The surface this binder covers, on an SRPBCC family protein from Streptomyces, is made up of the side of a helix and the strands and loops next to it.

Target sequence: MIIHVSGPCGADTVWQRYTFLDAWASWAPHITRVHAPRRTLVTGLSGTVESVAHVKIPFLVHMVDNEQLTWTWQVRVGPIRVTLHHDVRPHAGGSRAGLTMQGPTLVLAAYAPLARRALRRLVRF

Starting binder sequence: QNRPSLAELFREFINLIAEAAESGDGGNEDLEEKLESLSQRLAEALDDDDDDDEQQQQQQQQQQQQ

The predicted pose of the binder on its target:
């Protein structure tokens, strides 16, 4: 499943919002905080995302490419795994954020409205 | 007021994922209906949360053609 969203926020700023874990709660409406041993997104980082429902969701960062502005991570909900690949590029005086998700089709479809909303906030401000 | 909050919807989403994992198949028609309903309710809950200009035709209407 692939989602693309464009907005006026520049690509470098959007990338900082991805790489600065303390910024995630400012654009992702379902996230309240991120628990991790480091505050910067790096390859191999593991931690938990704490949601608005007070559920903690374990994650592992598979790769971060600061030159291509791409990163990939996996989240776990019980035995269910969702892999997410993010990309950012300059677009029309702002940026375009892409999200590619791999996992159970119905889980992704149910999450998609929330993911799209988060991406719109990410590139809007 | 009958509108569920984002926190309630997200908790329901997590619970449905756990239910899918316990059934071991994910081909349960009842589970499919619950996930599709939840997707629509999430879209509605997010529609008026200060995000008016980026409203997109959600693919929820795709399902009715299938």
């Amino acid at each position: 499943m692939i989602i693309h969203v464009s907005g006026p926020c520049g690509a470098d700023t959007v990338w900082q919002r991805y790489t600065f874990l303390d910024a995630w709660a400012s654009w992702a409406p379902h996230i309240t905080r991120v628990h991790a041993p480091r505050r910067t997104l790096v390859t191999g980082l593991s931690g938990t995302v704490e949601s608005v429902a007070h559920v903690k969701i374990p994650f592992l960062v598979h790769m971060v490419d600061n030159e291509q502005l791409t990163w990939t991570w996996q989240v776990r909900v019980g035995p269910i795994r969702v892999t997410l690949h993010h990309d950012v590029r300059p677009h029309a005086g702002g940026s375009r954020a892409g999200l590619t998700m791999q996992g159970p089709t119905l889980v992704l479809a149910a999450y998609a409205p929330l993911a799209r909303r988060a991406l719109r906030r990410l590139v809007r401000f | 007021q009958n509108r569920p909050s984002l926190a309630e919807l997200f908790r329901e989403f997590i619970n449905l994922i756990a239910e899918a994992a316990e059934s071991g198949d994910g081909g349960n028609e009842d589970l499919e209906e619950k996930l599709e309903s939840l997707s629509q309710r999430l879209a509605e809950a997010l529609d008026d949360d200060d995000d008016d200009d980026e409203q997109q035709q959600q693919q929820q209407q795709q399902q009715q053609q299938q």

All structures and outcomes here are model predictions, and experiments might show something different. Each round makes one or more replacements in the parent, the best binder so far.

Q: What do Arg11 to Val and Gln58 to Tyr do to the starting binder?

A: They are predicted to be harmless, scoring about level with it, and are not kept. Neither version can be placed reliably on the target, so there are no contacts to compare.

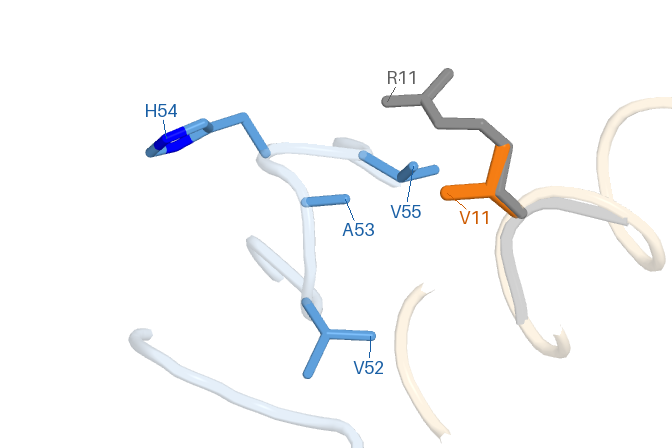
Binder Arg11 to Val beside target Val52, Ala53, His54 and Val55, with the old side chain gray, the new one orange and target residues blue. The close-ups each come from a single predicted structure, whose polar contacts are dashed; the discussion ignores those that don't recur across predictions.

Q: How do Phe10 to Asn and Phe13 to Ala fare?

A: The pair scores below the parent and is dropped. Removing aromatic rings from the binder's first helix may cost useful hydrophobic surface, but the placement is too uncertain to tell.

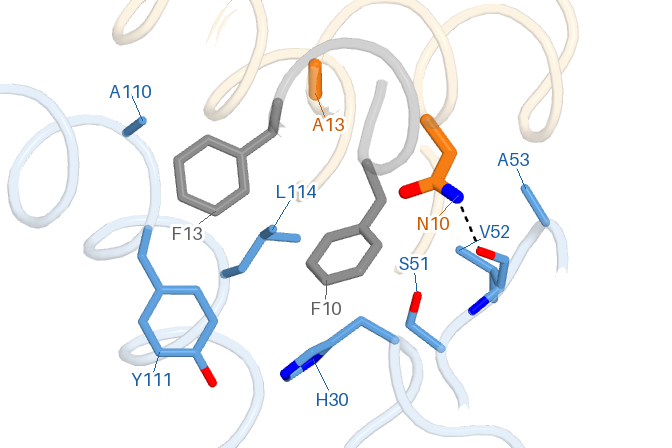
Binder Phe10 to Asn and Phe13 to Ala near target His30, Val52, Tyr111 and Leu114.

Q: What about Glu32 to Asn, Leu46 to Val and Asp51 to Ala?

A: They make no real predicted difference, and the parent stays. Even with less negative charge on its second helix, the binder has no settled position.

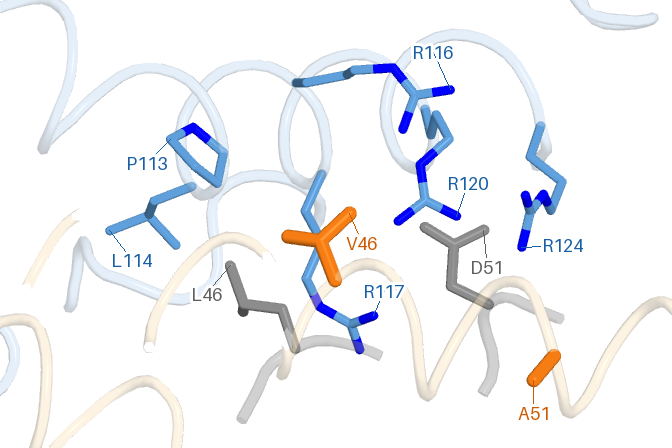
Binder Leu46 to Val and Asp51 to Ala near target Leu114, Arg117, Arg120 and Arg124.

Q: What follows from Leu6 to Val with Phe13 to Pro?

A: This round is predicted to be harmful and is discarded. No dependable contacts explain it, though proline in mid-helix generally disrupts backbone hydrogen bonding.

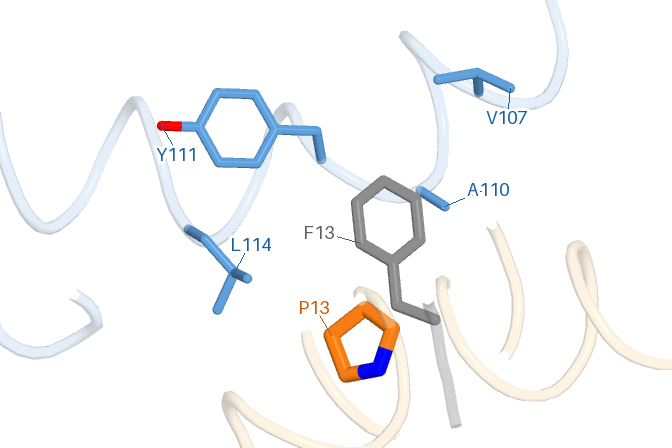
Binder Phe13 to Pro near target Val107, Ala110, Tyr111 and Leu114.

Q: How does the binder respond to Ala20 to Phe and Asp49 to Leu?

A: The replacements are predicted to stabilize the complex and form the new parent. The binder now takes a definite position. Its Phe20 rests against target Pro104 and Val107, while its Leu49 touches target Pro29 and forms a backbone hydrogen bond to target Arg117. Nonpolar anchors on both helices plausibly settle it, though their shares cannot be separated.

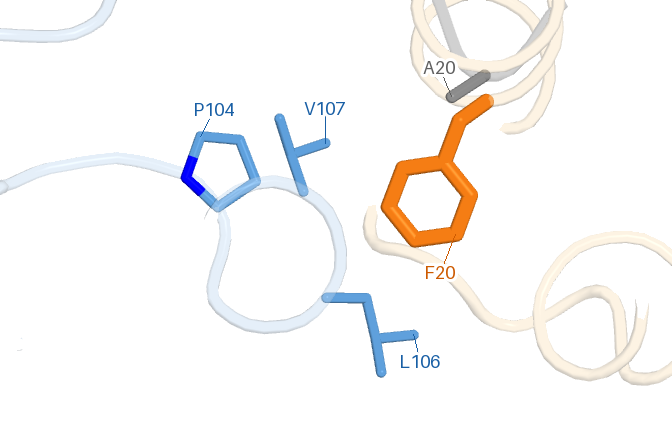
Binder Ala20 to Phe beside target Pro104, Leu106 and Val107.

Q: And Ala7 to Arg with Leu46 to Val?

A: This pair scores above the parent and is carried forward. Binder Arg7 touches target Val52, as the alanine did. Binder Val46 keeps target Arg117 but trades Pro113 and Leu114 for Pro29. Hydrogen bonds shift too: the backbone bond to target Arg117 passes from binder Leu49 to Ala43, and binder Ser39 moves from the backbone of target Ala109 to that of Ala110. The second helix may simply be better seated.

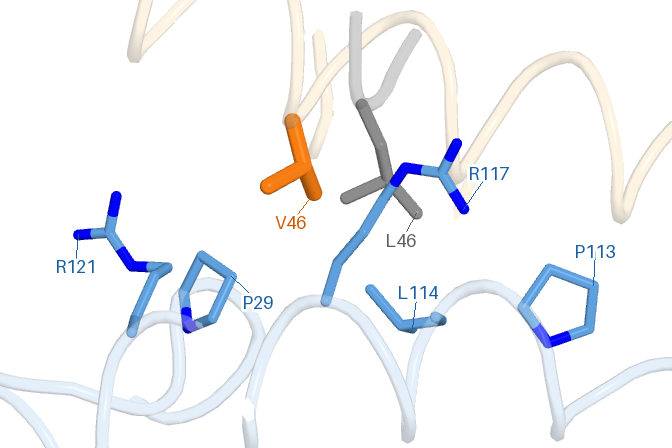
Binder Leu46 to Val among target Pro29, Pro113, Leu114 and Arg117.

Q: What comes of Phe10 to Asn, Phe13 to Met and Asp47 to Phe?

A: They are predicted to be very harmful and are rejected. The binder loses its defined position. In the parent, Phe10 nestles among target His30, Ser51, Val52 and Leu114, Phe13 lies against target Ala110 and Tyr111, and Asp47 forms salt bridges with target Arg117 and Arg120. Losing either ring or the charge pairing could be responsible.

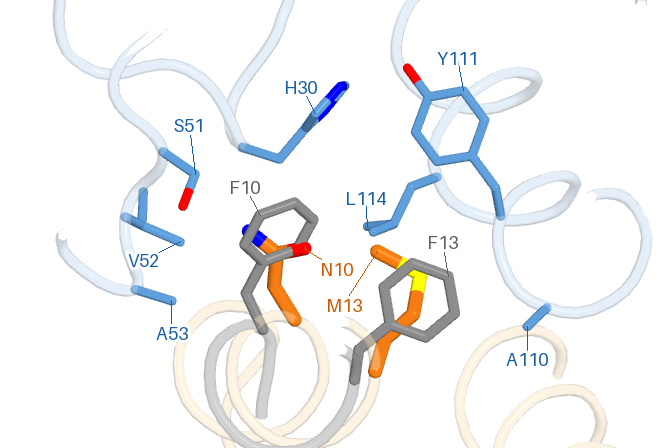
Binder Phe10 to Asn and Phe13 to Met near target His30, Val52, Ala110, Tyr111 and Leu114.

Q: Where do Leu6 to Ala and Ile17 to Leu lead?

A: The design scores far below the parent and is set aside. Binder Leu6 had touched target Pro29, and binder Ile17 target Val77 and Ile80, but the variant cannot be positioned with confidence. Alanine may be too short, or leucine may branch in the wrong place.

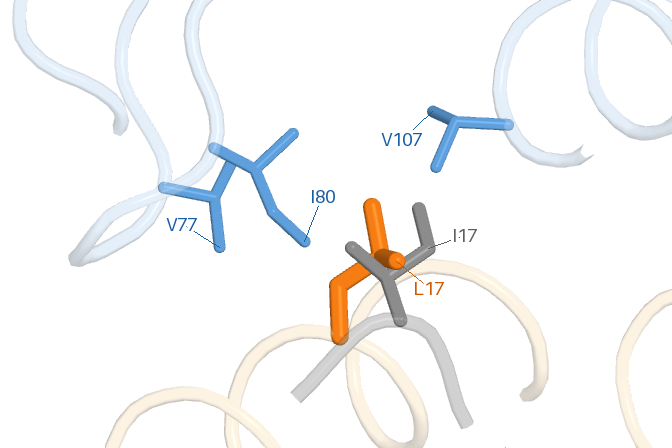
Binder Ile17 to Leu beside target Val77, Ile80 and Val107.

Q: What does Ala18 to Leu do alone?

A: It is predicted to be helpful and joins the parent. The alanine made no consistent contact, whereas leucine reaches target Val77. The longer side chain probably earns the gain by covering more of this hydrophobic strand residue.

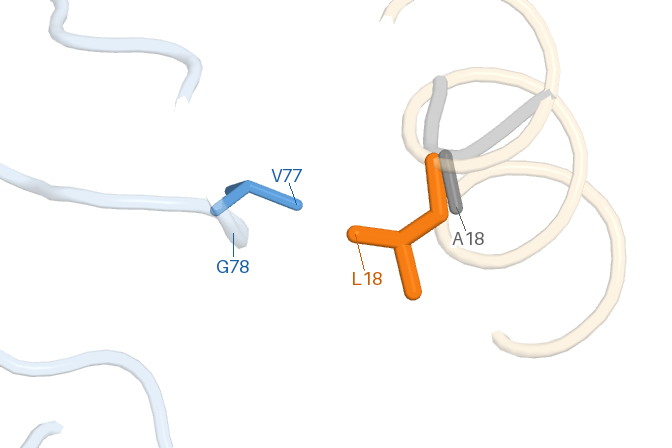
Binder Ala18 to Leu beside target Val77 and Gly78.

Q: How does Leu42 to Met turn out?

A: It is predicted to destabilize the complex severely and is not kept. Methionine reaches target Pro113 and Leu114, where leucine had no lasting contact. Despite other new contacts, binder Phe20 loses target Leu106 and Val107, and binder Phe10 swaps target Val52 for Ile57. In this parent, the local gain seems to come at the price of shifting the first helix.

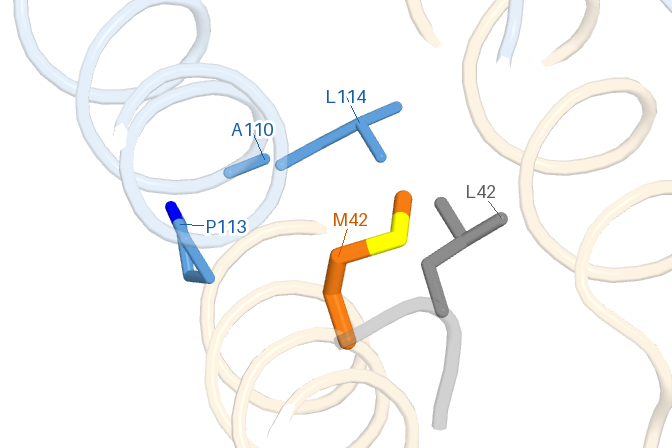
Binder Leu42 to Met beside target Ala110, Pro113 and Leu114.

Q: What is the effect of Arg7 to Ala with Leu35 to Val?

A: The pair scores below the parent, which stands. Both smaller residues keep their target partners: Val52 for binder position 7, Leu106 and Ala110 for position 35. However, binder Ser39 loses its hydrogen bond to the backbone of target Ala110, and binder Phe10 again exchanges target Val52 for Ile57. A looser fit is one possible reading.

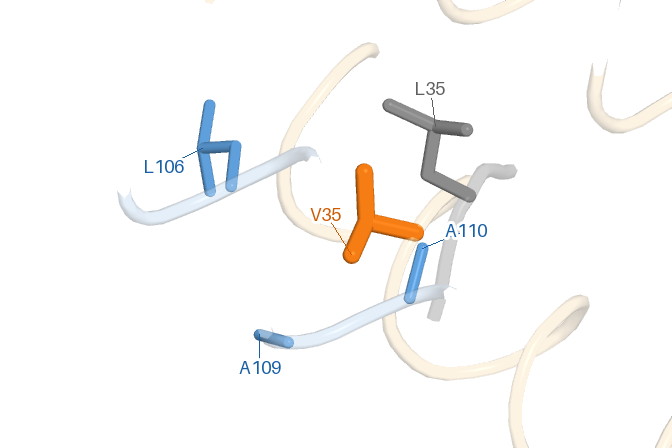
Binder Leu35 to Val beside target Leu106, Ala109 and Ala110.

Q: How about Phe10 to Met and Ile17 to Thr?

A: Together they are predicted to be harmful and are dropped. Binder Met10 holds target His30 and Val52 but loses Ser51 and Leu114. Binder Thr17 retains isoleucine's target partners, Val77, Ile80 and Val107, although binder Ile14 slips off Val77. Methionine may fill the site less well than a ring, but this round cannot assign the blame.

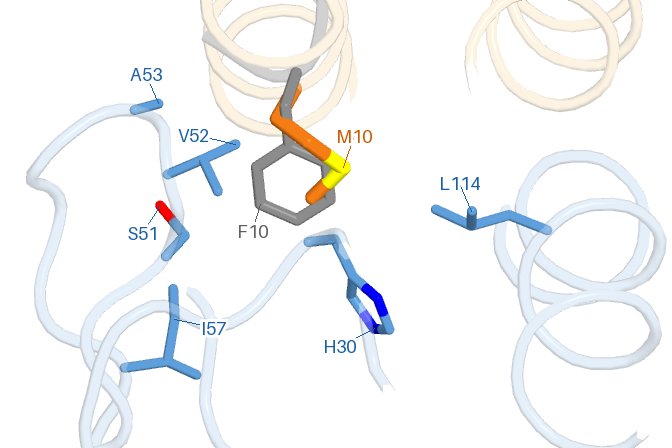
Binder Phe10 to Met among target His30, Ser51, Val52, Ile57 and Leu114.

Q: What happens with Arg7 to Asn, Ala43 to Pro and Asp50 to Glu?

A: The trio is predicted to stabilize the complex and is adopted. Binder Asn7 adds a hydrogen bond to the backbone of target Val52, a job suited to its short amide. Binder Pro43 gives up the backbone bond to target Arg117 but lies against both it and Pro113. Binder Glu50 preserves aspartate's salt bridges to target Arg121 and Arg124. Elsewhere, binder Leu42 now meets target Leu114, and binder Ser39 loses its hydrogen bond. No single replacement can claim the gain.

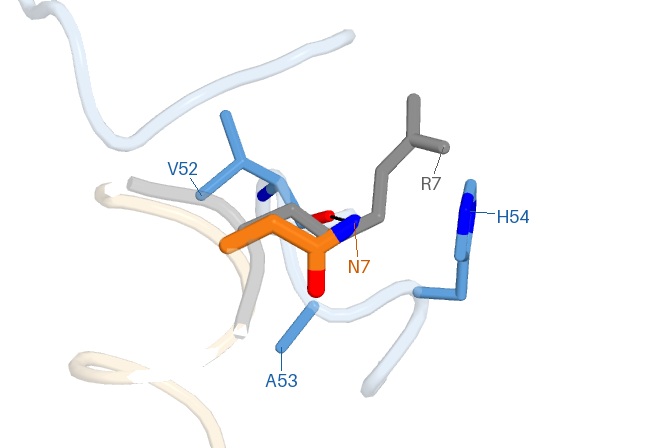
Binder Arg7 to Asn beside target Val52, Ala53 and His54.

Q: What does Ile17 to Thr do when paired with Glu36 to Leu?

A: This combination scores above the parent and takes its place. Binder Thr17, branched like isoleucine, again keeps target Val77, Ile80 and Val107. Binder Leu36 meets target Leu106, where glutamate had no stable partner, and binder Phe13 gains target Val107. The added hydrophobic cover is a plausible cause, while threonine's own effect remains unknown.

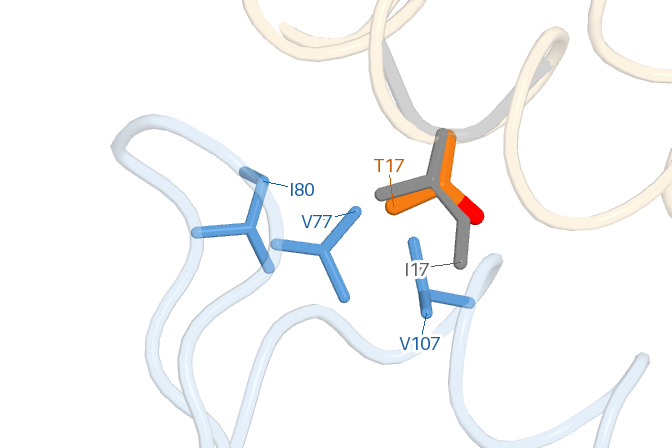
Binder Ile17 to Thr beside target Val77, Ile80 and Val107.

Q: How do Leu35 to Trp, Pro43 to Trp and Glu50 to Tyr compare?

A: They are predicted to be highly harmful and are discarded. The binder no longer docks convincingly. Tryptophan may be too bulky where binder Leu35 and Pro43 sat against the target helix, and tyrosine lacks the charge that paired binder Glu50 with target Arg121 and Arg124.

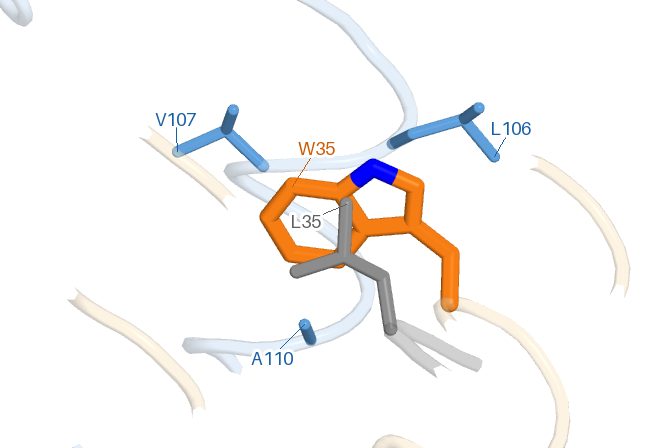
Binder Leu35 to Trp near target Leu106, Val107 and Ala110.

Q: What results from Arg11 to Phe and Pro43 to Ile?

A: The pair scores far below the parent and is rejected. Binder Phe11 still touches target Ala53, but its ring cannot make arginine's hydrogen bond to that backbone. Binder Ile43 keeps target Pro113 and loses Arg117, and the bond from binder Asn7 to target Val52 also goes. New nonpolar contacts elsewhere apparently do not compensate.

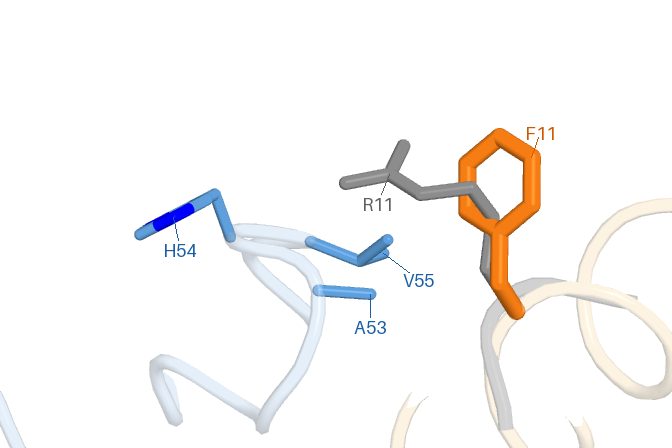
Binder Arg11 to Phe beside target Ala53, His54 and Val55.

Q: What does Leu42 to Met do in the present parent?

A: Here it is predicted to be harmless, with no clear gain, so leucine stays. Either side chain touches target Leu114, and binder Phe20 keeps its contacts this time. The contrast with the earlier attempt suggests that this replacement's effect depends on the surrounding residues.

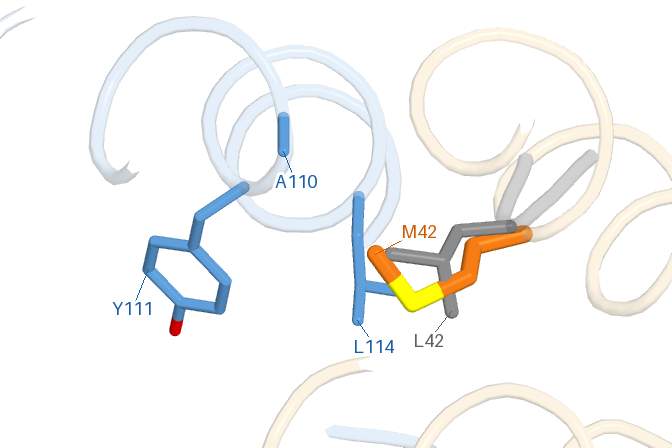
Binder Leu42 to Met beside target Ala110, Tyr111 and Leu114.

The best design overall comes from the round pairing Ile17 to Thr with Glu36 to Leu. It scores far above the start and has a confidently modelled interface.

Final binder sequence: QNRPSLNELFREFINLTLEFAESGDGGNEDLEEKLLSLSQRLPEAVDDLEDDDEQQQQQQQQQQQQ

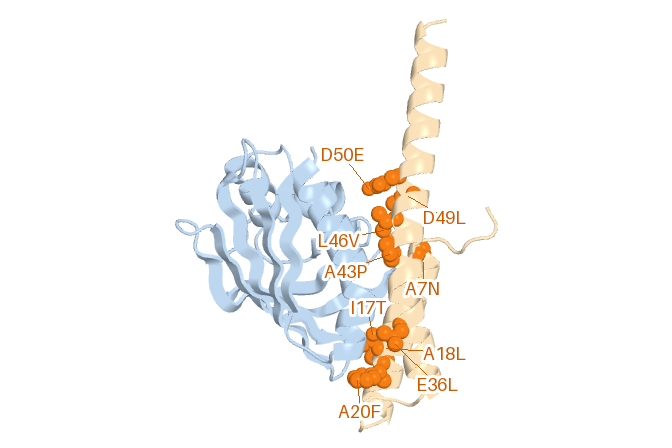
The final complex, with the target pale blue, the binder pale orange and side chains that differ from the start as orange spheres.

For this target, the predictions favor a hydrophobic middle with polar partners at its edges. On the binder's first helix, aromatic Phe10, Phe13 and Phe20 cover the target helix from Leu106 to Leu114 and its neighbors, while Ile14, Thr17 and Leu18 gather around target Val77. On the second, Leu35 and Leu36 cover target Leu106, Leu42 meets target Leu114, and compact Pro43 and Val46 lie along target Arg117.

At the edges, the models favor hydrogen-bond donors at binder positions 7 and 11, facing the backbone of target Val52 and Ala53, and acidic side chains at binder positions 47 and 50, facing target Arg117, Arg121 and Arg124.

The predictions argue against removing the binder's rings at 10 and 13, shrinking Leu6, crowding positions 35 and 43, or putting aromatics at 11, 47 and 50. These cautions all come from combined replacements, so each is less certain for any one position.